Reading an antibody interface with a DUF6504 domain-containing protein

The starting design is an antibody Fv set against strands and loops of a DUF6504 domain-containing protein from Bacillota. All structures and binding effects described here are computed, not measured.

Target: MGLVDQPVQAWADAQGRPAAFLWRGVRRRVVEILDEWRELGRWWEGDPPEERYVYRVRTEDGGVYEIEYRRPAGRWFLYKVWD

Starting design: VH: EVKLHQSGAELVNPGASVKISCKAPGYLFGLFSIEWVKQRPGHGLEWIGEINPDSGETNYNEKFKDKATFTADTSSNTAYMQLSSLTSDDSAVYYCAKIDFHYWGQGTTVTVSS VL: DIELTQSPSSMYASLGERVTITCKASQDINDFLNWFQQKPGKSPKTLIYHADILEDGVPSRFSGSGSGQDYSLIISSLEFEDMGIYYCLQLDDKPLTFGGGTKLELK

The two are predicted to dock like this:
């Protein structure tokens, strides 16, 4: 399990969930949403207000990733890569 | 059913301004940018730009940066596009779209009288 | 700016015919490509997103293919309600750009 926490280019399906993303120059097509939840930022540590829509996904090549959409930034991030 | 509701058709004089609205369901309004698109008869579709409704951050197609101004009102779940200094070239149907263009508004026809 | 060149610009086809519409990008767009259908007087409707994923509710006779710079929309057996104008859109880089459109008419 590796923390990445970097912006990624991603597409959403009609429900706003990640359908694909570009990671290390390779398109990763999502075939399954394993889990999804919402997180708030670390407001107790003085971080700016933030809401994260987090998705644990399985990709077509068998990879497992945590991808999240962060508000108010309006950007997708790859948070975690699972071994 | 997700619907983006745009304001009605506009008939306007050259040199005037017009403001088009696009209302989204509240649960979707803050998710993803609102995209704005122009379609003229005999021309294809042109991306005007987008606005992040949470932050107010905008990205304009350079072609339209002196023509269009985007705003968003989170209290009413409504985004706006103002078109300024109207000419006949601005006569078109204007669309809003959301969630990577999965959803489109019904379009707003702007006619600039000649 | 990324240019998308659609071919053909217009075509006639018969009911039941297989139709192929192409979209060529001026650079690799990493499958960040959507296909839309627009009927007269209506807004565009999404058919395919991410090059080859069929939108929910779109008939299975529609499919997308391609990669890199070369993409295709395929209608396996043309139906009457498929008449209209088809557009591709790349979402790889801003400004977002559309293809010039393909008008599909009944022969």
């Amino acid at each position: 399990m590796g923390l990445v926490d970097q912006p990624v280019q991603a597409w959403a399906d009609a429900q706003g969930r990640p359908a694909a993303f570009l990671w290390r120059g390779v398109r990763r097509r999502v075939v399954e949403i394993l889990d999804e939840w919402r997180e708030l930022g670390r407001w107790w540590e003085g971080d700016p207000p933030e809401e994260r829509y987090v998705y644990r996904v399985r990709t077509e090549d068998g990879g497992v990733y945590e991808i999240e959409y962060r508000r108010p930034a309006g950007r997708w991030f790859l948070y975690k890569v699972w071994d | 059913e997700v619907k983006l509701h745009q304001s009605g058709a506009e008939l306007v004089n050259p040199g005037a301004s017009v403001k088009i609205s696009c209302k989204a369901p509240g649960y979707l309004f803050g998710l993803f940018s609102i995209e704005w698109v122009k379609q003229r008869p005999g021309h294809g579709l042109e991306w005007i730009g987008e606005i992040n409704p949470d932050s107010g951050e905008t990205n304009y197609n350079e072609k339209f940066k002196d023509k269009a101004t985007f705003t968003a009102d989170t209290s009413s779940n409504t985004a706006y596009m103002q078109l300024s200094s109207l000419t006949s070239d601005d006569s078109a149907v204007y669309y809003c779209a959301k969630i990577d263009f999965h959803y489109w508004g019904q379009g707003t026809t702007v006619t600039v009288s000649s | 700016d990324i240019e998308l060149t659609q071919s053909p610009s217009s075509m006639y086809a018969s009911l039941g015919e297989r139709v192929t519409i192409t979209c060529k990008a001026s650079q690799d767009i990493n499958d960040f490509l959507n296909w839309f259908q627009q009927k007269p007087g209506k807004s565009p409707k999404t058919l395919i997103y991410h090059a080859d994923i069929l939108e929910d509710g779109v008939p299975s006779r529609f499919s997308g293919s391609g990669s890199g710079q070369d993409y295709s929309l395929i209608i396996s057996s043309l139906e009457f309600e498929d008449m209209g104008i088809y557009y591709c859109l790349q979402l790889d880089d801003k400004p977002l750009t559309f293809g010039g459109g393909t008008k599909l008419e009944l022969k």

Numbering runs sequentially along each chain. Binder residues carry VH or VL, and unprefixed residues belong to the target. VH CDR-H1 lies against Y53, Y69 and W76, CDR-H2 meets R71 through A73, and CDR-H3 follows A12 through A14. VL faces W11, R27 and R29. The starting design is our first lead.

Round 1 combines VH N52L and VL D92S. The asparagine hydrogen-bonds to the P72 and A73 backbone, while the aspartate has a backbone bond with Q9. The ranking is essentially unchanged, so the lead stays. Leucine rests against G74 and serine keeps the Q9 bond, suggesting that neither original side chain is essential here.

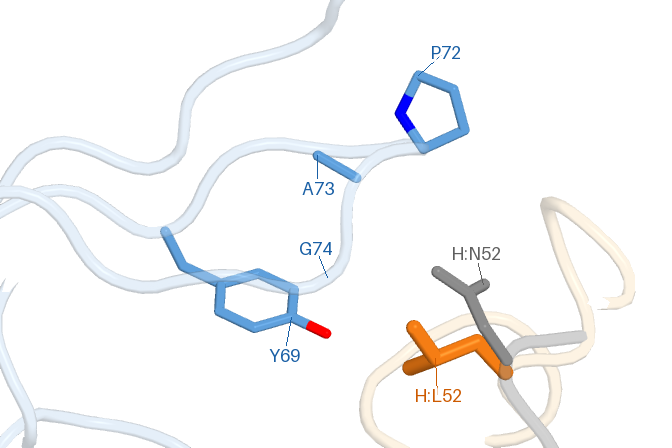
VH N52L near Y69 and P72 through G74, with the old side chain gray, the new one orange and target residues blue. These views use one predicted model apiece and draw its polar contacts as dashes; the discussion ignores those that don't recur across predictions.

Round 2 makes VH F32Y, VH D100P and VL N30Y. The phenylalanine nestles among A12, G16, Y69 and W76, the aspartate bonds to the A12 backbone, and the asparagine touches L22. The design ranks worse. VH Y32 adds a bond to G16 and VL Y30 retains L22, but proline only grazes A12. That lost bond may contribute, as may those VH N52 gives up.

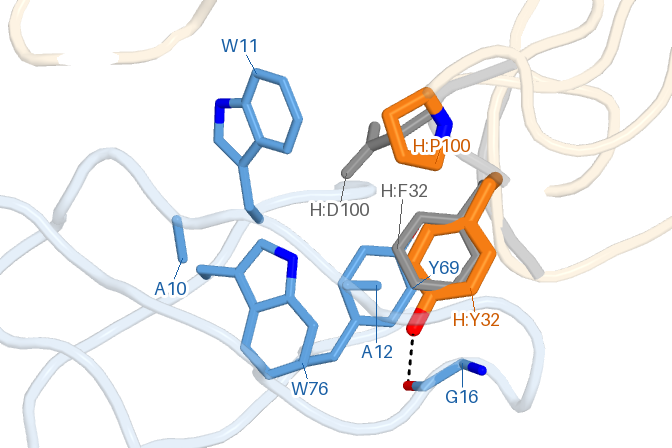
VH F32Y and D100P with A12, G16, Y69 and W76.

Round 3 pairs VL Y49W, at a framework position touching D13, with VL D52T, which replaces a salt bridge to R29. The calculation disfavors the pair. Tryptophan spreads over A12, D13 and A19, threonine hydrogen-bonds to R29, and VL H50 loses W11. The larger ring may disturb its neighbor.

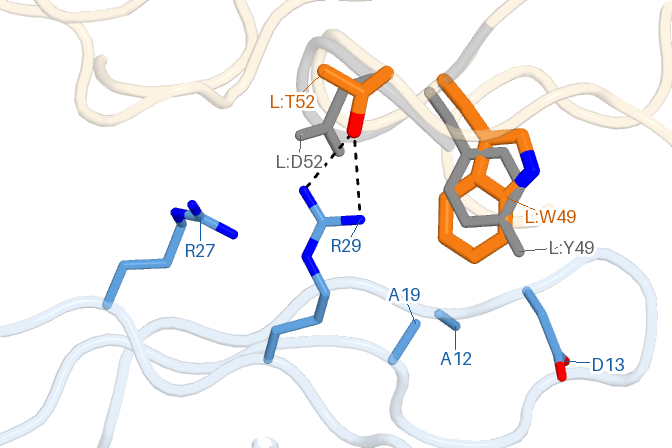
VL Y49W and D52T with A12, D13, A19 and R29.

In round 4, VH D100E lengthens the acid bonded to A12, and VL N30R replaces the asparagine against L22. Predicted binding holds level, and the lead is unchanged. Both contacts survive, while glutamate reaches W11 and arginine bonds to Q9. Extra contacts need not bring a gain.

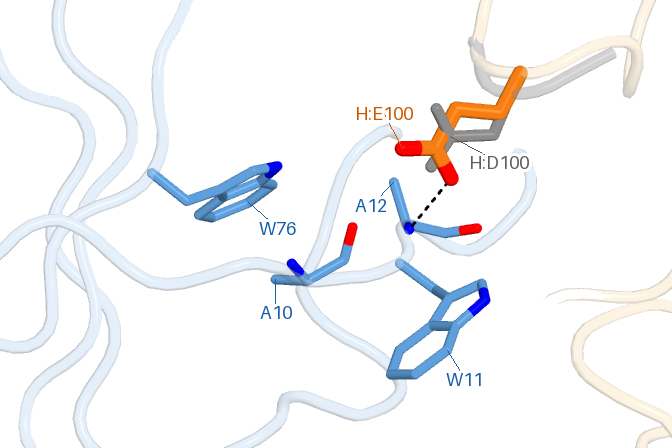
VH D100E beside W11 and A12.

Round 5 introduces VH F32K at the ring lying against Y69 and W76, and VH N52R at the link to P72 and A73. The modelled interface deteriorates. Lysine bonds to the A10 backbone and arginine to that of G74, but the ring's packing disappears and VL loosens around Q9 and W11. A charge probably suits this aromatic patch poorly.

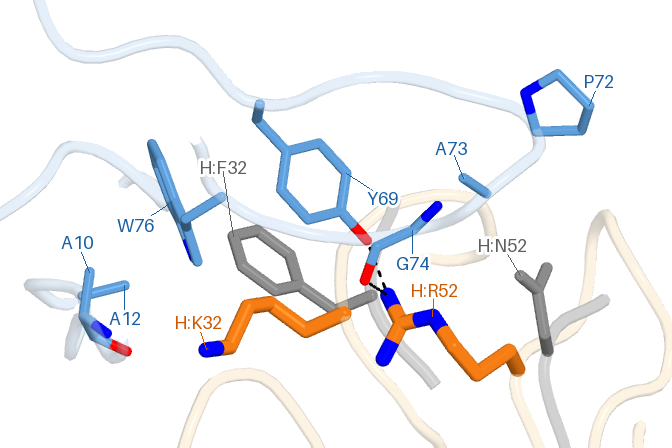
VH F32K and N52R with A10, Y69, G74 and W76.

Round 6 makes VH G30W, where glycine has a backbone bond with R71, and VH F32G, removing the ring beside Y69 and W76. This design ranks better and becomes the current lead. Tryptophan lies against Y53, Y69 and R71, while VH G32 keeps the backbone bond to Y69. VH L31 moves from Y53 to G16, and VH N52 switches to G74. Glycine plausibly lets the loop settle so that the broad indole can cover the tyrosines.

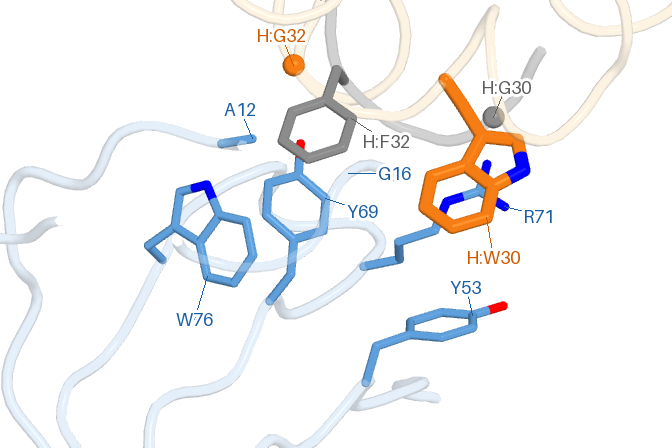
VH F32G and G30W with Y53, Y69, R71 and W76.

Round 7 tries VH G32F at the glycine bonded to Y69, with VL N30G at a residue now just brushing R27. The result ranks worse. Phenylalanine regains its old contacts, but the pose shifts and VH W30 loses both tyrosines. VL G30 has no stable partner. The two VH rings appear to compete.

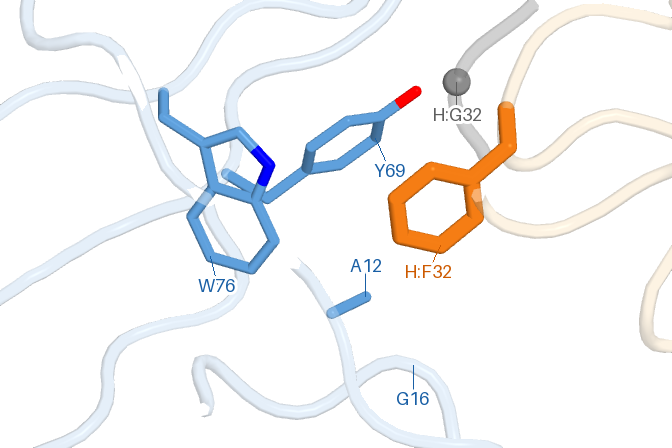
VH G32F among A12, G16, Y69 and W76.

Round 8 brings VH W30T, replacing the ring over Y53, Y69 and R71, and VH N52Y, replacing the bond to G74. Binding is predicted to weaken sharply. Threonine scarcely reaches Y53 and R71, and tyrosine merely leans on G74. Lost aromatic coverage is a likely cause.

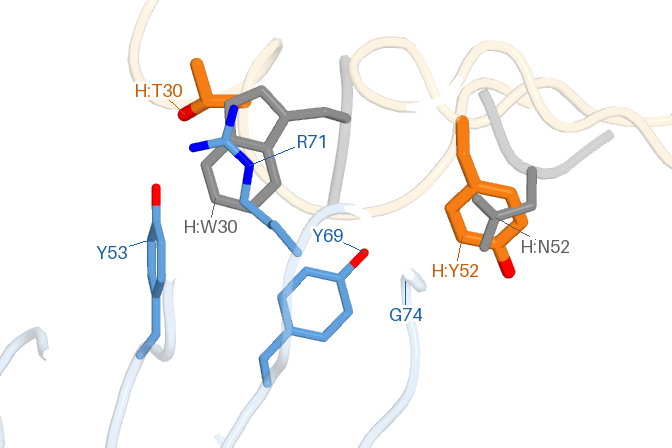
VH W30T and N52Y with Y53, Y69, R71 and G74.

Round 9 combines VH Y103H, VL D31G and VL D52N. The tyrosine touches A14 and bonds to its backbone, VL D31 now lacks a steady partner, and VL D52 pairs with R29. The calculation favors the set, which becomes the current lead. Histidine keeps the A14 bond, glycine skims R27, asparagine hydrogen-bonds to R29, and VL H50 gains A19. Shedding acids may lower the cost of displacing water, though the contacts offer no clear explanation.

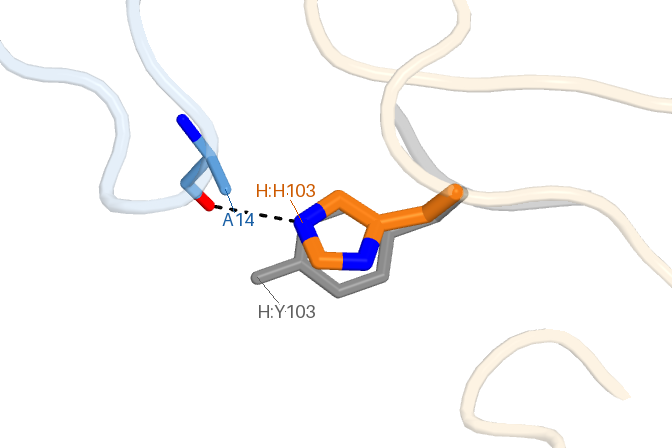
VH Y103H beside A14.

Round 10 applies VH D54S to the acid that pairs with R71 and touches P72, and VH H103Y to the residue bonded to A14. The design ranks far worse. Serine hardly reaches P72, while tyrosine keeps the A14 bond and adds packing. Since earlier leads carried that tyrosine, the missing salt bridge is the stronger suspect.

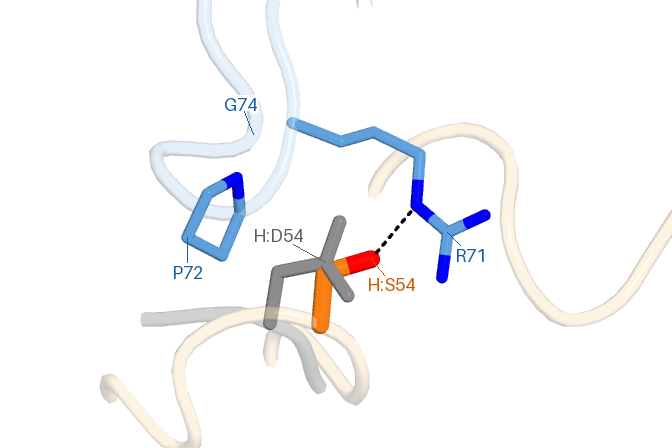
VH D54S with R71, P72 and G74.

Round 11 joins VH G32F, at the backbone link to Y69, with VL H50F. The histidine touches W11 and A19 and has backbone bonds with R27 and R29. The modelled interface deteriorates markedly. VL F50 meets W11, A20 and R27 but loses the R29 bond. VH W30 again leaves both tyrosines, supporting the idea of competing rings.

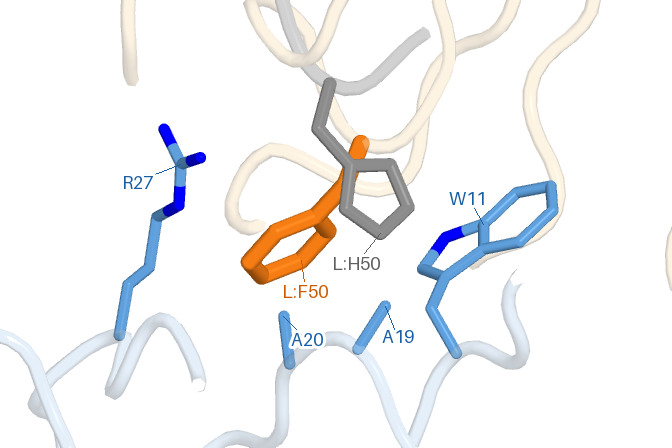
VL H50F with W11, A19, A20 and R27.

Round 12 changes the glycine bonded to Y69 through VH G32M and adds VH H102Y, where histidine bonds to the A12 backbone and touches D13 and A14. The pair is strongly disfavored by the calculation. Methionine adds packing with A12 and Y69, but tyrosine retains only A14. Histidine's compact polar ring probably fits this backbone edge better.

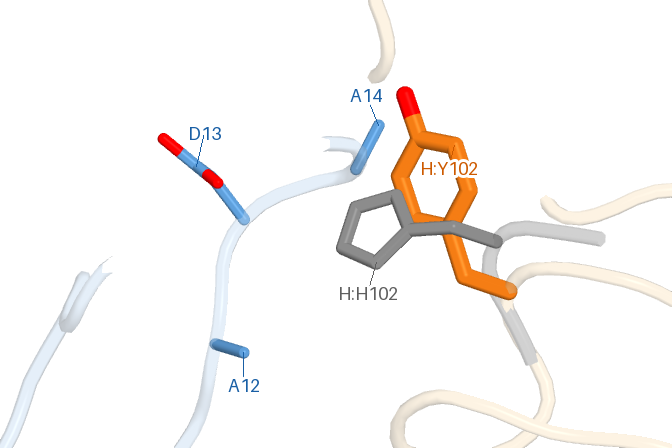
VH H102Y along A12, D13 and A14.

Round 13 makes VH G32I at the Y69 link, with VL N30D and VL D92R at residues that lightly touch R27 and Q9, respectively. The variant ranks worse. Isoleucine keeps the Y69 bond without adding packing, aspartate gains a backbone bond with R27, and arginine reaches Q9 and L22. These contacts do not explain the decline, although a branched residue may restrict the VH loop.

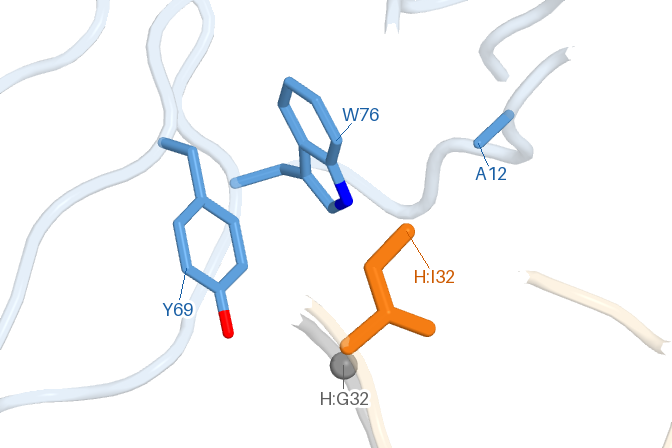
VH G32I near A12, Y69 and W76.

Round 14 combines VH L31F, VH H102K and VL N30K. The leucine touches G16 and Y69, the histidine follows A12 through A14, and the asparagine grazes R27. Predicted binding weakens greatly. Phenylalanine extends to A12 and W76, while VL K30 finds no lasting contact. VH K102 and VH D100 both lack the former A12 bonds, so the new ring may be displacing CDR-H3.

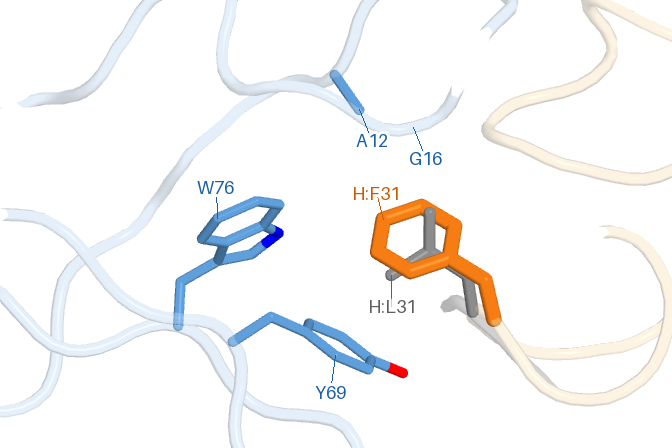
VH L31F among A12, G16, Y69 and W76.

Round 15 makes VL G31P, at the glycine skimming R27, and VL N52R, at the asparagine bonded to R29. The modelled interface improves, and both edits enter the current lead. Proline rests against R27 and R29. Arginine lies along R29 despite their like charges and forms a salt bridge with E60. That bridge may offset the repulsion, while proline may steady its loop.

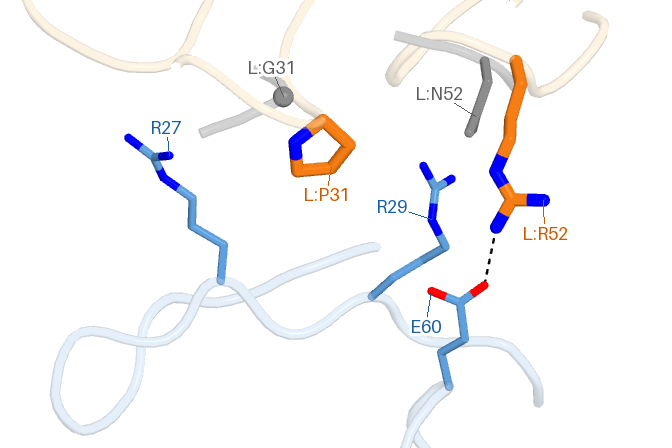
VL N52R and G31P with R27, R29 and E60.

Round 16 pairs VH W30T, at the ring covering Y53, Y69 and R71, with VL R52D, at the partner of R29 and E60. The calculation ranks it far worse. The pose shifts, threonine keeps only R71, and aspartate pairs with R27 instead. Losing the tyrosine contacts and the E60 bridge could both matter.

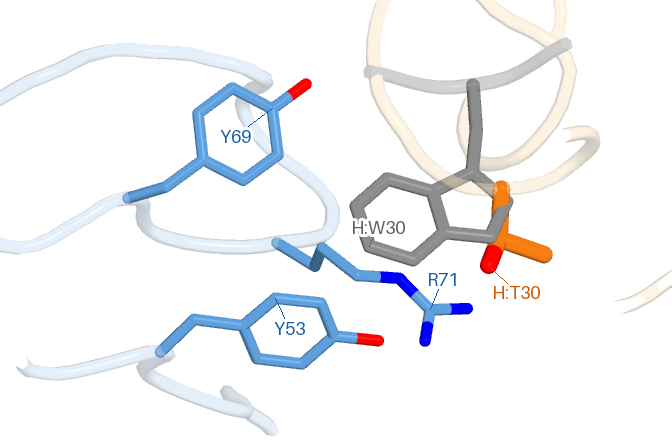
VH W30T with Y53, Y69 and R71.

Round 17 makes VH D100T, VL N30R and VL I53F. The aspartate touches W11 and bonds to A12, the asparagine has a backbone bond with R27, and the isoleucine brushes R29. The design ranks much worse. Its placement on the target is too uncertain to assign new contacts or a cause.

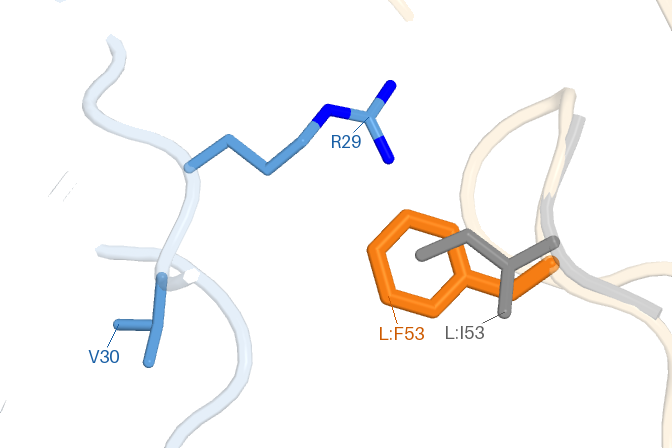
VL I53F near R29 and V30, with the variant laid onto the earlier design's pose.

The best design is the lead from round 15, which ranks far better than the start and has a confidently predicted interface. Relative to the start, it carries VH G30W, F32G and Y103H, with VL D31P and D52R.

Final design: VH: EVKLHQSGAELVNPGASVKISCKAPGYLFWLGSIEWVKQRPGHGLEWIGEINPDSGETNYNEKFKDKATFTADTSSNTAYMQLSSLTSDDSAVYYCAKIDFHHWGQGTTVTVSS VL: DIELTQSPSSMYASLGERVTITCKASQDINPFLNWFQQKPGKSPKTLIYHARILEDGVPSRFSGSGSGQDYSLIISSLEFEDMGIYYCLQLDDKPLTFGGGTKLELK

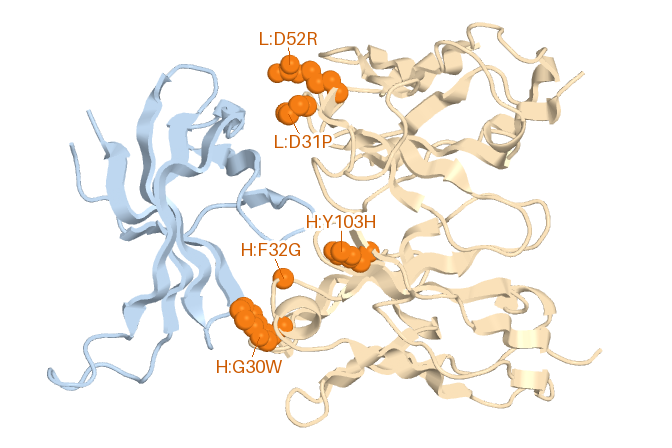
The final complex, with target pale blue, binder pale orange and side chains that differ from the start as orange spheres.

Because the edits come in groups, individual preferences remain inferences. The predictions favor a large aromatic at VH 30 over Y53, Y69 and R71, supported by leucine at VH 31 and glycine at VH 32. They favor an acid at VH 54 facing R71, and hydrogen-bonding residues along the A12 to A14 backbone: an acid at VH 100 and histidines at VH 102 and 103.

In VL, the favored arrangement has F32 and H50 against W11, proline at 31 against R27 and R29, and arginine at 52 reaching E60, so nearby target arginines do not always call for an acid. The calculations argue against shrinking VH W30, adding bulk at VH 31 or 32 beside it, or giving up the R71 salt bridge and the bonds to A12.